The target is an Apea-like HEPN domain-containing protein.

Target sequence: MTKEMTEYGRADLIQELLGLSPSVGQKLAAIITFAGSIEYHLERALWKLRRIDPKGVKPDTDARMITDLIAMLETFAASLAPEKEKTLLEGWCKSARSGFTIRHNITHGVAMKFPNTLAYARNPRWHGEVRKREFGDFWADEPTLDLVREAMAVLLRIVIQLSREDVSLKEIASPLALKALRTAGSVLGEFASQDYNPSFEKY

Starting minibinder sequence: MSEESKELIKEFYEAVEKYSNQPTKEDNEWYEANKRLLKRVEKQLKKLEKSEDPEDEYAYNILRIARQMAKTNIFLVKHARAQ

Co-folded model of the target and the binder:
Amino acid sequence: MTKEMTEYGRADLIQELLGLSPSVGQKLAAIITFAGSIEYHLERALWKLRRIDPKGVKPDTDARMITDLIAMLETFAASLAPEKEKTLLEGWCKSARSGFTIRHNITHGVAMKFPNTLAYARNPRWHGEVRKREFGDFWADEPTLDLVREAMAVLLRIVIQLSREDVSLKEIASPLALKALRTAGSVLGEFASQDYNPSFEKY
Amino acid sequence: MSEESKELIKEFYEAVEKYSNQPTKEDNEWYEANKRLLKRVEKQLKKLEKSEDPEDEYAYNILRIARQMAKTNIFLVKHARAQ
Repeated sequence: MTKEMTEYGRADLIQELLGLSPSVGQKLAAIITFAGSIEYHLERALWKLRRIDPKGVKPDTDARMITDLIAMLETFAASLAPEKEKTLLEGWCKSARSGFTIRHNITHGVAMKFPNTLAYARNPRWHGEVRKREFGDFWADEPTLDLVREAMAVLLRIVIQLSREDVSLKEIASPLALKALRTAGSVLGEFASQDYNPSFEKY
Repeated sequence: MSEESKELIKEFYEAVEKYSNQPTKEDNEWYEANKRLLKRVEKQLKKLEKSEDPEDEYAYNILRIARQMAKTNIFLVKHARAQ
């Protein structure tokens, strides 16, 4: 029953032509999966931090783009004293903007095979056309994917803790978490190639 | 497309082939080669960004990716050295 679909589609050949090896694919899948979980837990974290009860209502976090949710967390962090808790949240938000820029370039970019790697190009102007959205790119070699995956894991662990009722912001802002976040922010900031722009929000 | 664009694209593909299997963190020659490539690519990108010639647009997109590769390689060396 799937014979004609498999013979016509030739998914294995397409993956080879695009440079999407099994190891690259696994790391990309992890990055995308982590980003989805980060977005989910960010909304829950905002409910906790802003004391929102979502039961039976549409909370002000509903139907927001990721940049809106990050901005809400930035606003909360702005109200904090200049201690490690504020440093953690501000660093997390900056790093998350970079991480979601990378996710956006992967999910909306055209994959292009290069020798032993691939890259993503989003909104290319190959024919002189005018684009509403800025060009974006991501160089997806395996050392880069490894660092991005590890950095996104740091963001995910932090935002999961932020969403938990039994962990205080002071406990989350540990010396280890702050150090890990500083490195994650450096990695994601460098590989994002550009700052996240609100014009990226349209799916 | 211009000869400078052709040469830079060739250098980009050669760099990818030469270094993609050897992420040498201490290779100063690789680090300096990527810095030189980045500088030349950025200069050429400024020349190309206003052109509407289809061949120049193709070169622009490829050289944007070359820029990102060179920036990534430079960062990987800096990151490894700081560990």

Every structure here, and every verdict on whether a mutation helps, hurts or preserves binding, is computed rather than measured.

Does F12I+V16A strengthen the binder's hold on the target? Yes, predicted binding improves, and this mutant becomes the running best. Both mutations shrink side chains on the binder's first helix. F12 lies against the target's F114 and W139, whereas I12 only grazes F114. A16 keeps valine's contacts with the target's P115 and W139.

Nearby, binder E17 now meets target P115 and hydrogen bonds through its backbone to target N116, while binder N21 bonds to the backbone of target E142. Smaller side chains may let this stretch settle closer, though neither mutation can be credited alone.

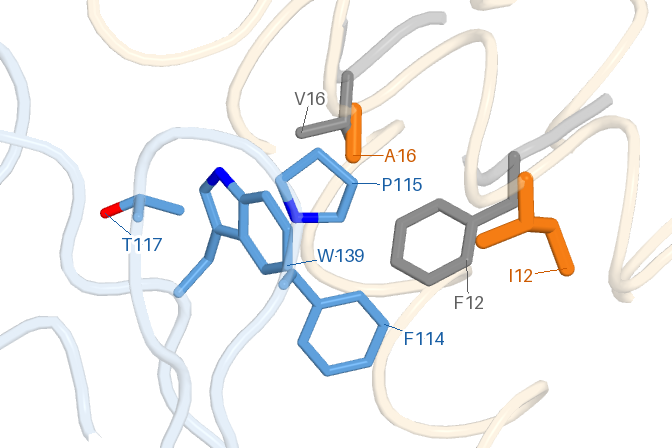
F12I+V16A beside target F114, P115, T117 and W139, with old side chains in gray, new ones in orange and target residues in blue. These views use one predicted model apiece and draw its polar contacts as dashes; the description keeps to bonds found in a majority of the models.

If we make N21R+M69W, do we lose affinity? Yes, predicted affinity falls sharply. In the running best, the binder's loop residue N21 hydrogen bonds with target N116, D141 and E142, and M69, on its third helix, rests against target W139. The mutant cannot be placed reliably on the target, so there are no new contacts to read. Crowding by the larger side chains is plausible, but either could be responsible.

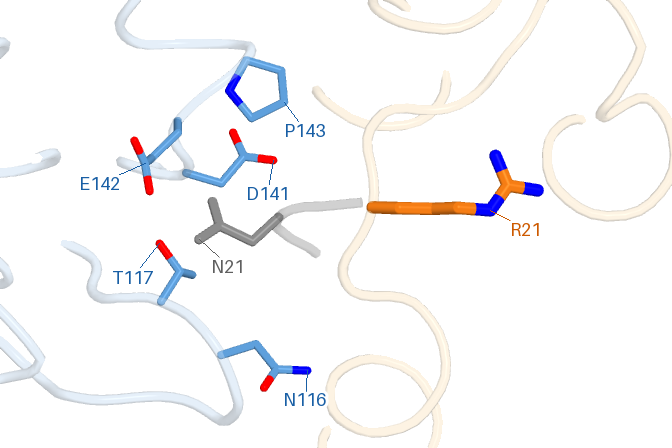
N21R, laid onto the earlier design's pose, near target N116, T117, D141, E142 and P143.

Does Q22L+F75K affect how the binder binds? It seems to: modelled binding weakens. In the binder's loop, L22 makes fuller contact with target P143 than glutamine does. On the third helix, F75 lies across target V187, E190 and F191, and K75 gives up V187. Binder N21 also loses its hydrogen bonds to the target backbone at N116 and E142. Putting a charge on a largely hydrophobic patch is a likely cost, although this pair doesn't isolate it.

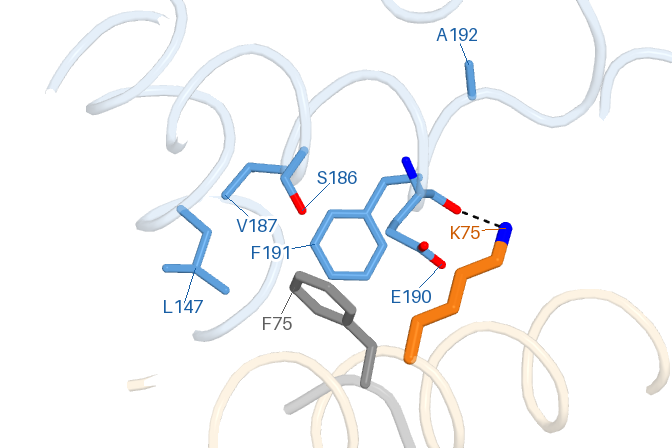
F75K among target L147, S186, V187, E190 and F191.

N21H: keep or toss? Toss, as binding is predicted to worsen. The binder's asparagine nestles against target D141 and E142 and hydrogen bonds to the backbone of N116 and E142, while histidine finds no lasting contact. Farther away, binder Y60 and N61 lose touch with target R125. The ring may be too bulky for this spot in the loop, disturbing how the rest of the binder sits.

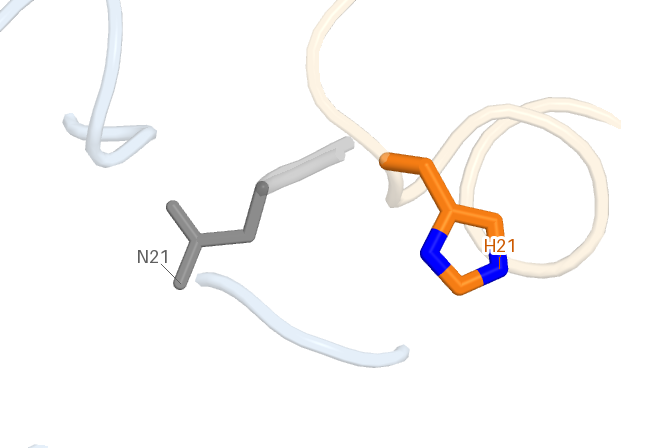
N21H, with the old binder laid onto the new pose and no target residue close enough to draw.

How does M69I rate as a change to binding? Harmful, according to the prediction. On the binder's third helix, isoleucine keeps methionine's contact with target W139 and adds F114, so the local contacts don't explain the drop. The losses lie elsewhere: binder N21 parts from target E142, and binder Y60 from target R125. Perhaps a stiff, branched side chain seats the helix differently from flexible methionine.

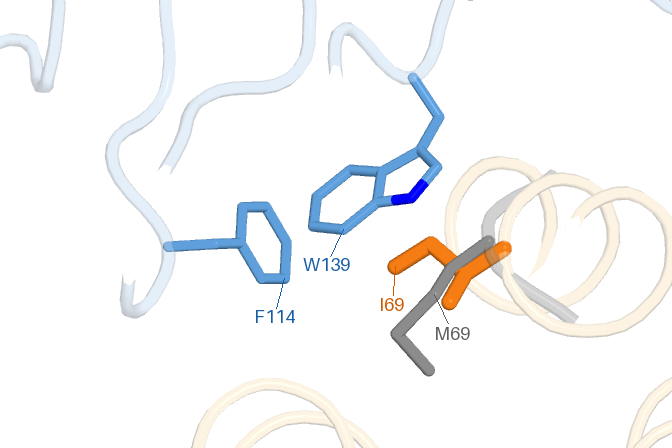
M69I next to target F114 and W139.

Does R64E tighten the binder's grip? No, computed binding gets weaker. R64, on the binder's third helix, leans on target F135 and forms a salt bridge with target D137. Glutamate still reaches F135, but the salt bridge is gone. The likeliest reason for the drop is the charge reversal, which puts an acid near an acid.

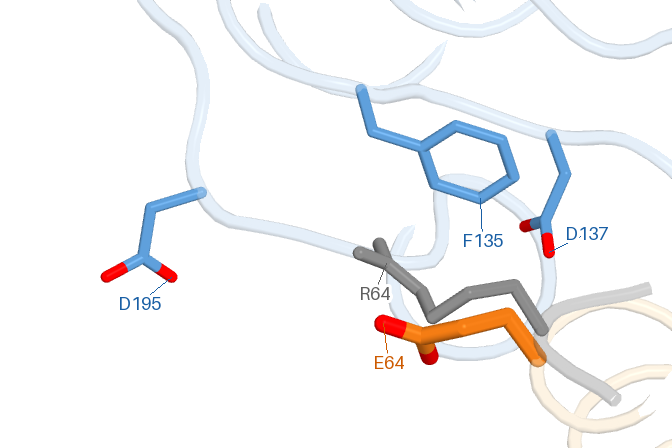
R64E with target F135, D137 and D195.

If we make E57I, does affinity suffer? No, we gain predicted affinity, and E57I joins F12I+V16A in the running best. Near the start of the binder's third helix, E57 touches target R125 and G128 and hydrogen bonds to the G128 backbone. Isoleucine forgoes that bond and lies along target R125, W126 and H127.

Binder P54 also meets target H127, and the backbone of binder S51 bonds to target R125. With its aromatic rings and the long stem of an arginine, this target loop appears to offer a good surface for a nonpolar partner.

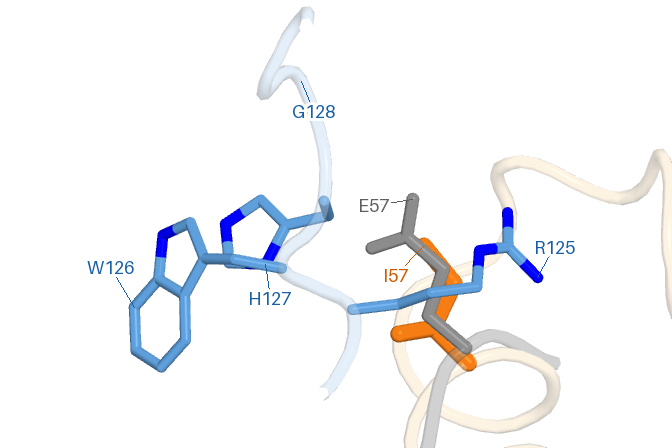
E57I alongside target R125, W126, H127 and G128.

Does I57Q+I65W make a difference to binding? It seems to: predicted binding is far weaker, and no dependable bound arrangement emerges. Both positions are on the binder's third helix. I57 lines the target loop from R125 to H127, and I65 fits among target M112, F114, A121 and W139. Tryptophan could well overfill that hydrophobic site, but its effect can't be separated from that of the polar glutamine.

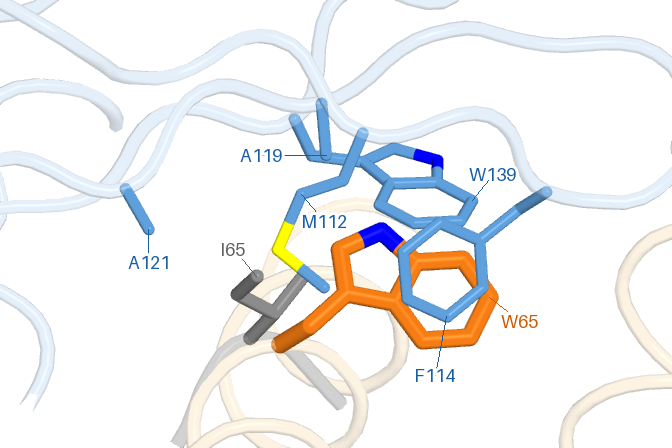
I65W, laid onto the earlier design's pose, among target M112, F114, A119, A121 and W139.

Is Q22Y one to keep or toss? Keep: modelled binding improves, and this mutant is the new running best. In the binder's loop, glutamine only brushes target P143. Tyrosine spreads over target E142, P143 and D146 and hydrogen bonds to D146. The ring probably supplies a broad surface for the start of this target helix, while the hydroxyl suits the aspartate.

Elsewhere, binder E52 and R64 gain hydrogen bonds to the target backbone at G128 and R122, respectively. Binder N21, meanwhile, loses its bond to target N116 and its close fit against D141.

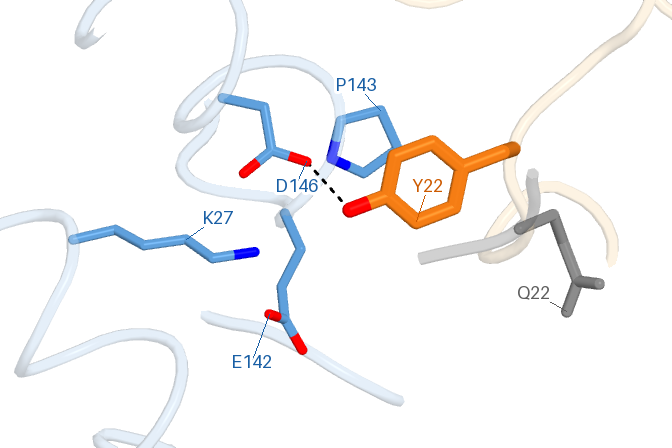
Q22Y near target K27, E142, P143 and D146.

How should we rate H79R? Most likely harmful, since predicted binding falls. Near the end of the binder's third helix, histidine and arginine both touch target L147, so that contact offers no explanation. Binder R67 and K71 gain hydrogen bonds to the target backbone at Q194 and S193, while binder E52 loses its bond to G128 and R64 its bonds to R122 and N123. That trade may reflect a less favorable seating of the helix.

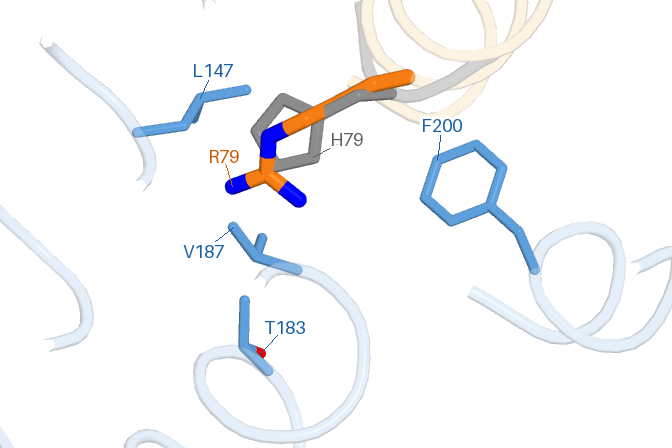
H79R with target L147, T183, V187 and F200.

Does Q68P strengthen binding? No, binding is expected to weaken. Q68 sits midway along the binder's third helix, against target D137 and F138. Proline retains only D137, and binder R64 fits less closely against that same aspartate. Proline lacks the backbone NH that a helix uses for hydrogen bonding, so it may also distort this central part of the interface.

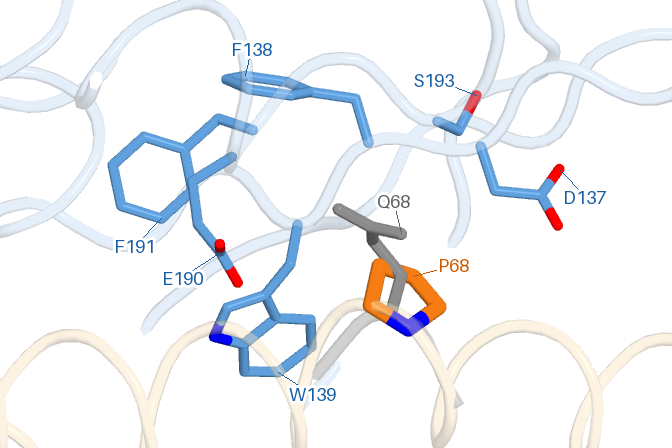
Q68P amid target D137, F138, W139, E190, F191 and S193.

If we make N61G+R64V, do we give up affinity? Yes, and the predicted loss is large. On the binder's third helix, N61 touches target P124 and R125 and bonds to the R125 backbone, whereas glycine merely skims W126 and F135. Valine at 64 keeps target F135 but loses arginine's salt bridge to D137 and its bonds to the backbone of R122 and N123.

Binder S51 and E52 lose their hydrogen bonds to the same target loop. Removing so much polar anchoring probably loosens this end of the interface, though each mutation's share is unknown.

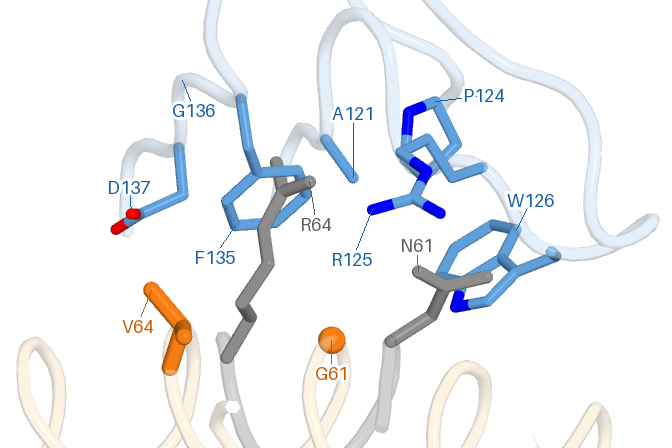
N61G+R64V near target P124, R125, W126, F135 and D137.

Does N61L affect binding? Apparently so: computed binding weakens. Leucine is close to asparagine in size, but its side chain cannot hydrogen bond. It contacts target M112 in place of P124 and R125, and the bond to the R125 backbone disappears. Binder E52 also loses its salt bridge to target R125, and binder I57 its contact with target H127. This suggests that asparagine helps hold the binder in register with the loop.

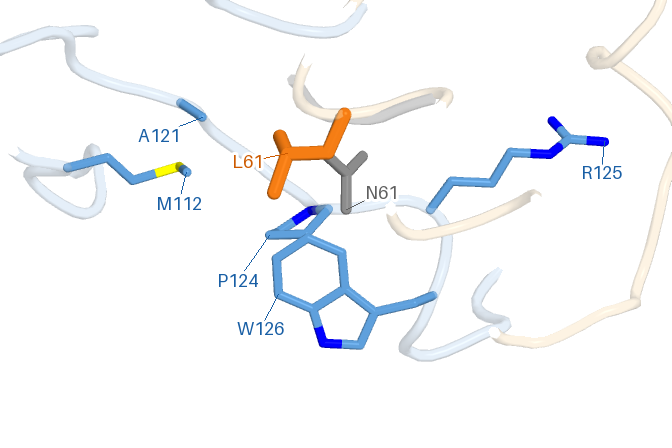
N61L with target M112, A121, P124, R125 and W126.

N21G: keep or toss? Keep, as predicted binding improves, and N21G enters the running best. With Y22 beside it in the binder's loop, N21 has only a glancing contact with target P143, and glycine has the same, so the contacts don't explain the gain. One possibility is that this loop prefers a small, flexible residue, which would also fit the poorer results for the histidine and arginine mutants.

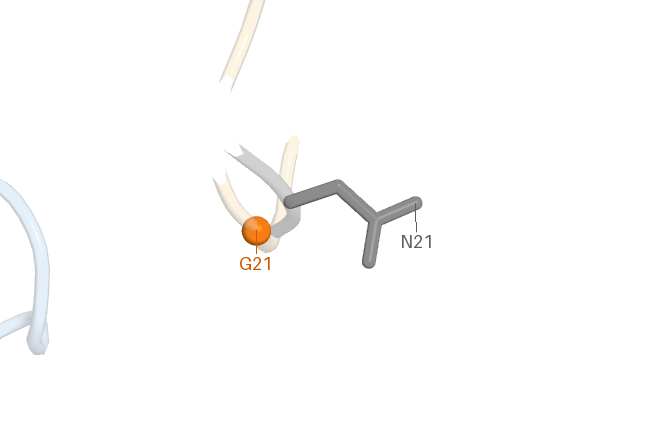
N21G, with no target residue close enough to draw.

How does Y60Q+L76M rate? Very harmful, by the prediction. On the binder's third helix, Y60 rests against target R125, while glutamine leaves it and just grazes target Y203. Methionine at 76 keeps leucine's contact with target P143 and adds L147.

Binder Y58 and N61 pick up target W126, but binder Y22 no longer lies against target E142 and D146, and binder E49 leaves target P198. The interface seems to shift at both ends, and neither mutation can be blamed alone.

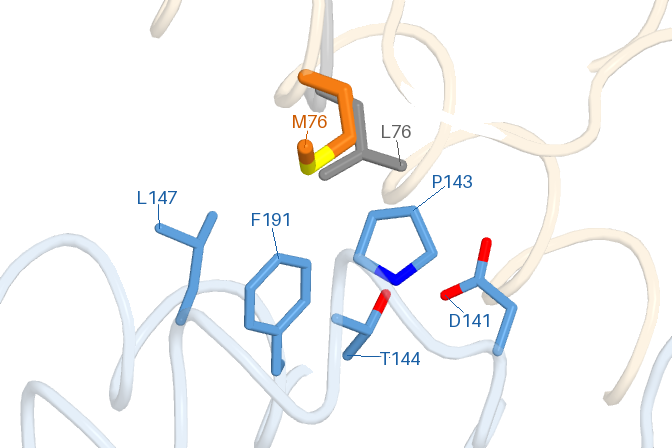
L76M beside target D141, P143, T144, L147 and F191.

Does E17N strengthen the binder's hold? No, predicted binding stays roughly where it is, and the running best keeps E17. On the binder's first helix, either residue touches target P115 and hydrogen bonds through its own backbone to target N116. Asparagine adds a side-chain bond to N116 with no clear benefit, perhaps because it only replaces bonds to water.

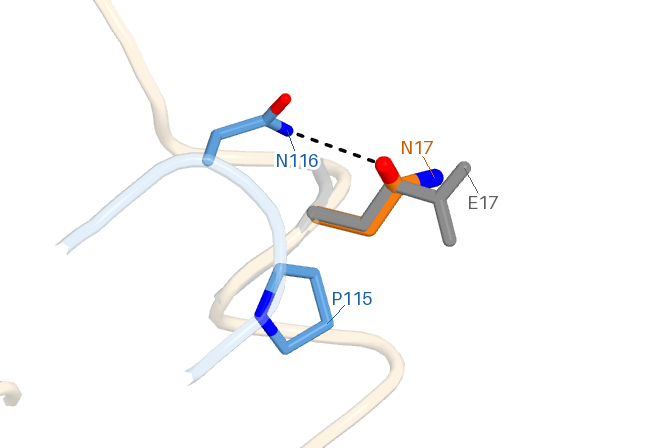
E17N next to target P115 and N116.

If we make Y22M, do we lose affinity? Yes, modelled affinity falls. In the running best, the binder's Y22 covers target E142, P143 and D146 and hydrogen bonds to K27 and D146. Methionine keeps only P143, and binder R64 also loses its bonds to the target backbone at R122 and N123. Like leucine earlier, methionine reaches the proline but not its charged neighbors, which suggests that hydrophobicity alone is not enough here.

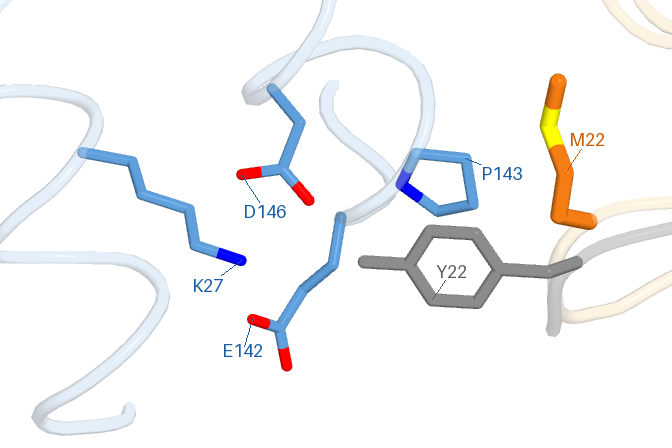
Y22M near target K27, E142, P143 and D146.

The best design overall carries F12I+V16A+N21G+Q22Y+E57I. It is predicted to bind far better than the starting design, and its interface is modelled with confidence.

Final sequence: MSEESKELIKEIYEAAEKYSGYPTKEDNEWYEANKRLLKRVEKQLKKLEKSEDPEDIYAYNILRIARQMAKTNIFLVKHARAQ

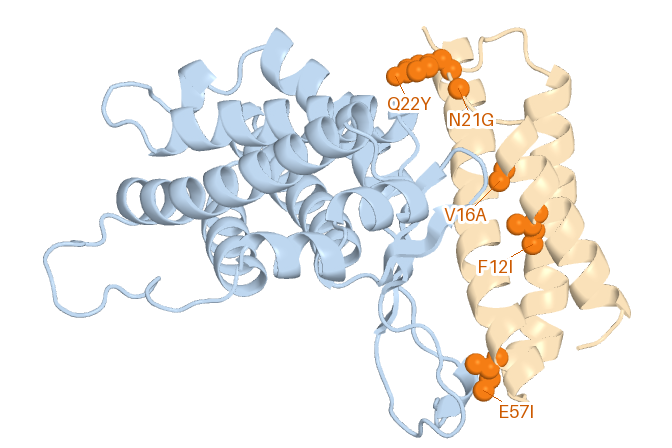
The whole final complex, with the target in pale blue, the binder in pale orange and the side chains that differ from the start as orange spheres.

So what does this target want from a binder? The predictions favor a helix with a largely hydrophobic face. Binder I65 sits among target M112, F114, A119, A121 and W139, binder M69 and T72 cover W139, and binder F75 lies over V187, E190 and F191. Binder L76 and H79 extend that face to target P143 and L147. On the first helix, the smaller I12 and A16 are favored as a pair.

Around this core, the predictions favor more specific chemistry. Binder position 64 suits an arginine that can pair with target D137. The target loop around R125 suits an asparagine at binder position 61 to bond to its backbone, and a nonpolar isoleucine at 57. In the binder's loop, glycine is preferred at 21, next to a tyrosine at 22 that both covers target P143 and bonds to K27 and D146.

The predictions argue against histidine at binder position 21, methionine at 22, leucine at 61, an acid at 64, proline at 68, isoleucine at 69 and arginine at 79. Tryptophan at 65 or 69, lysine at 75 and the loss of Y60 also look risky, though each appears only alongside another mutation.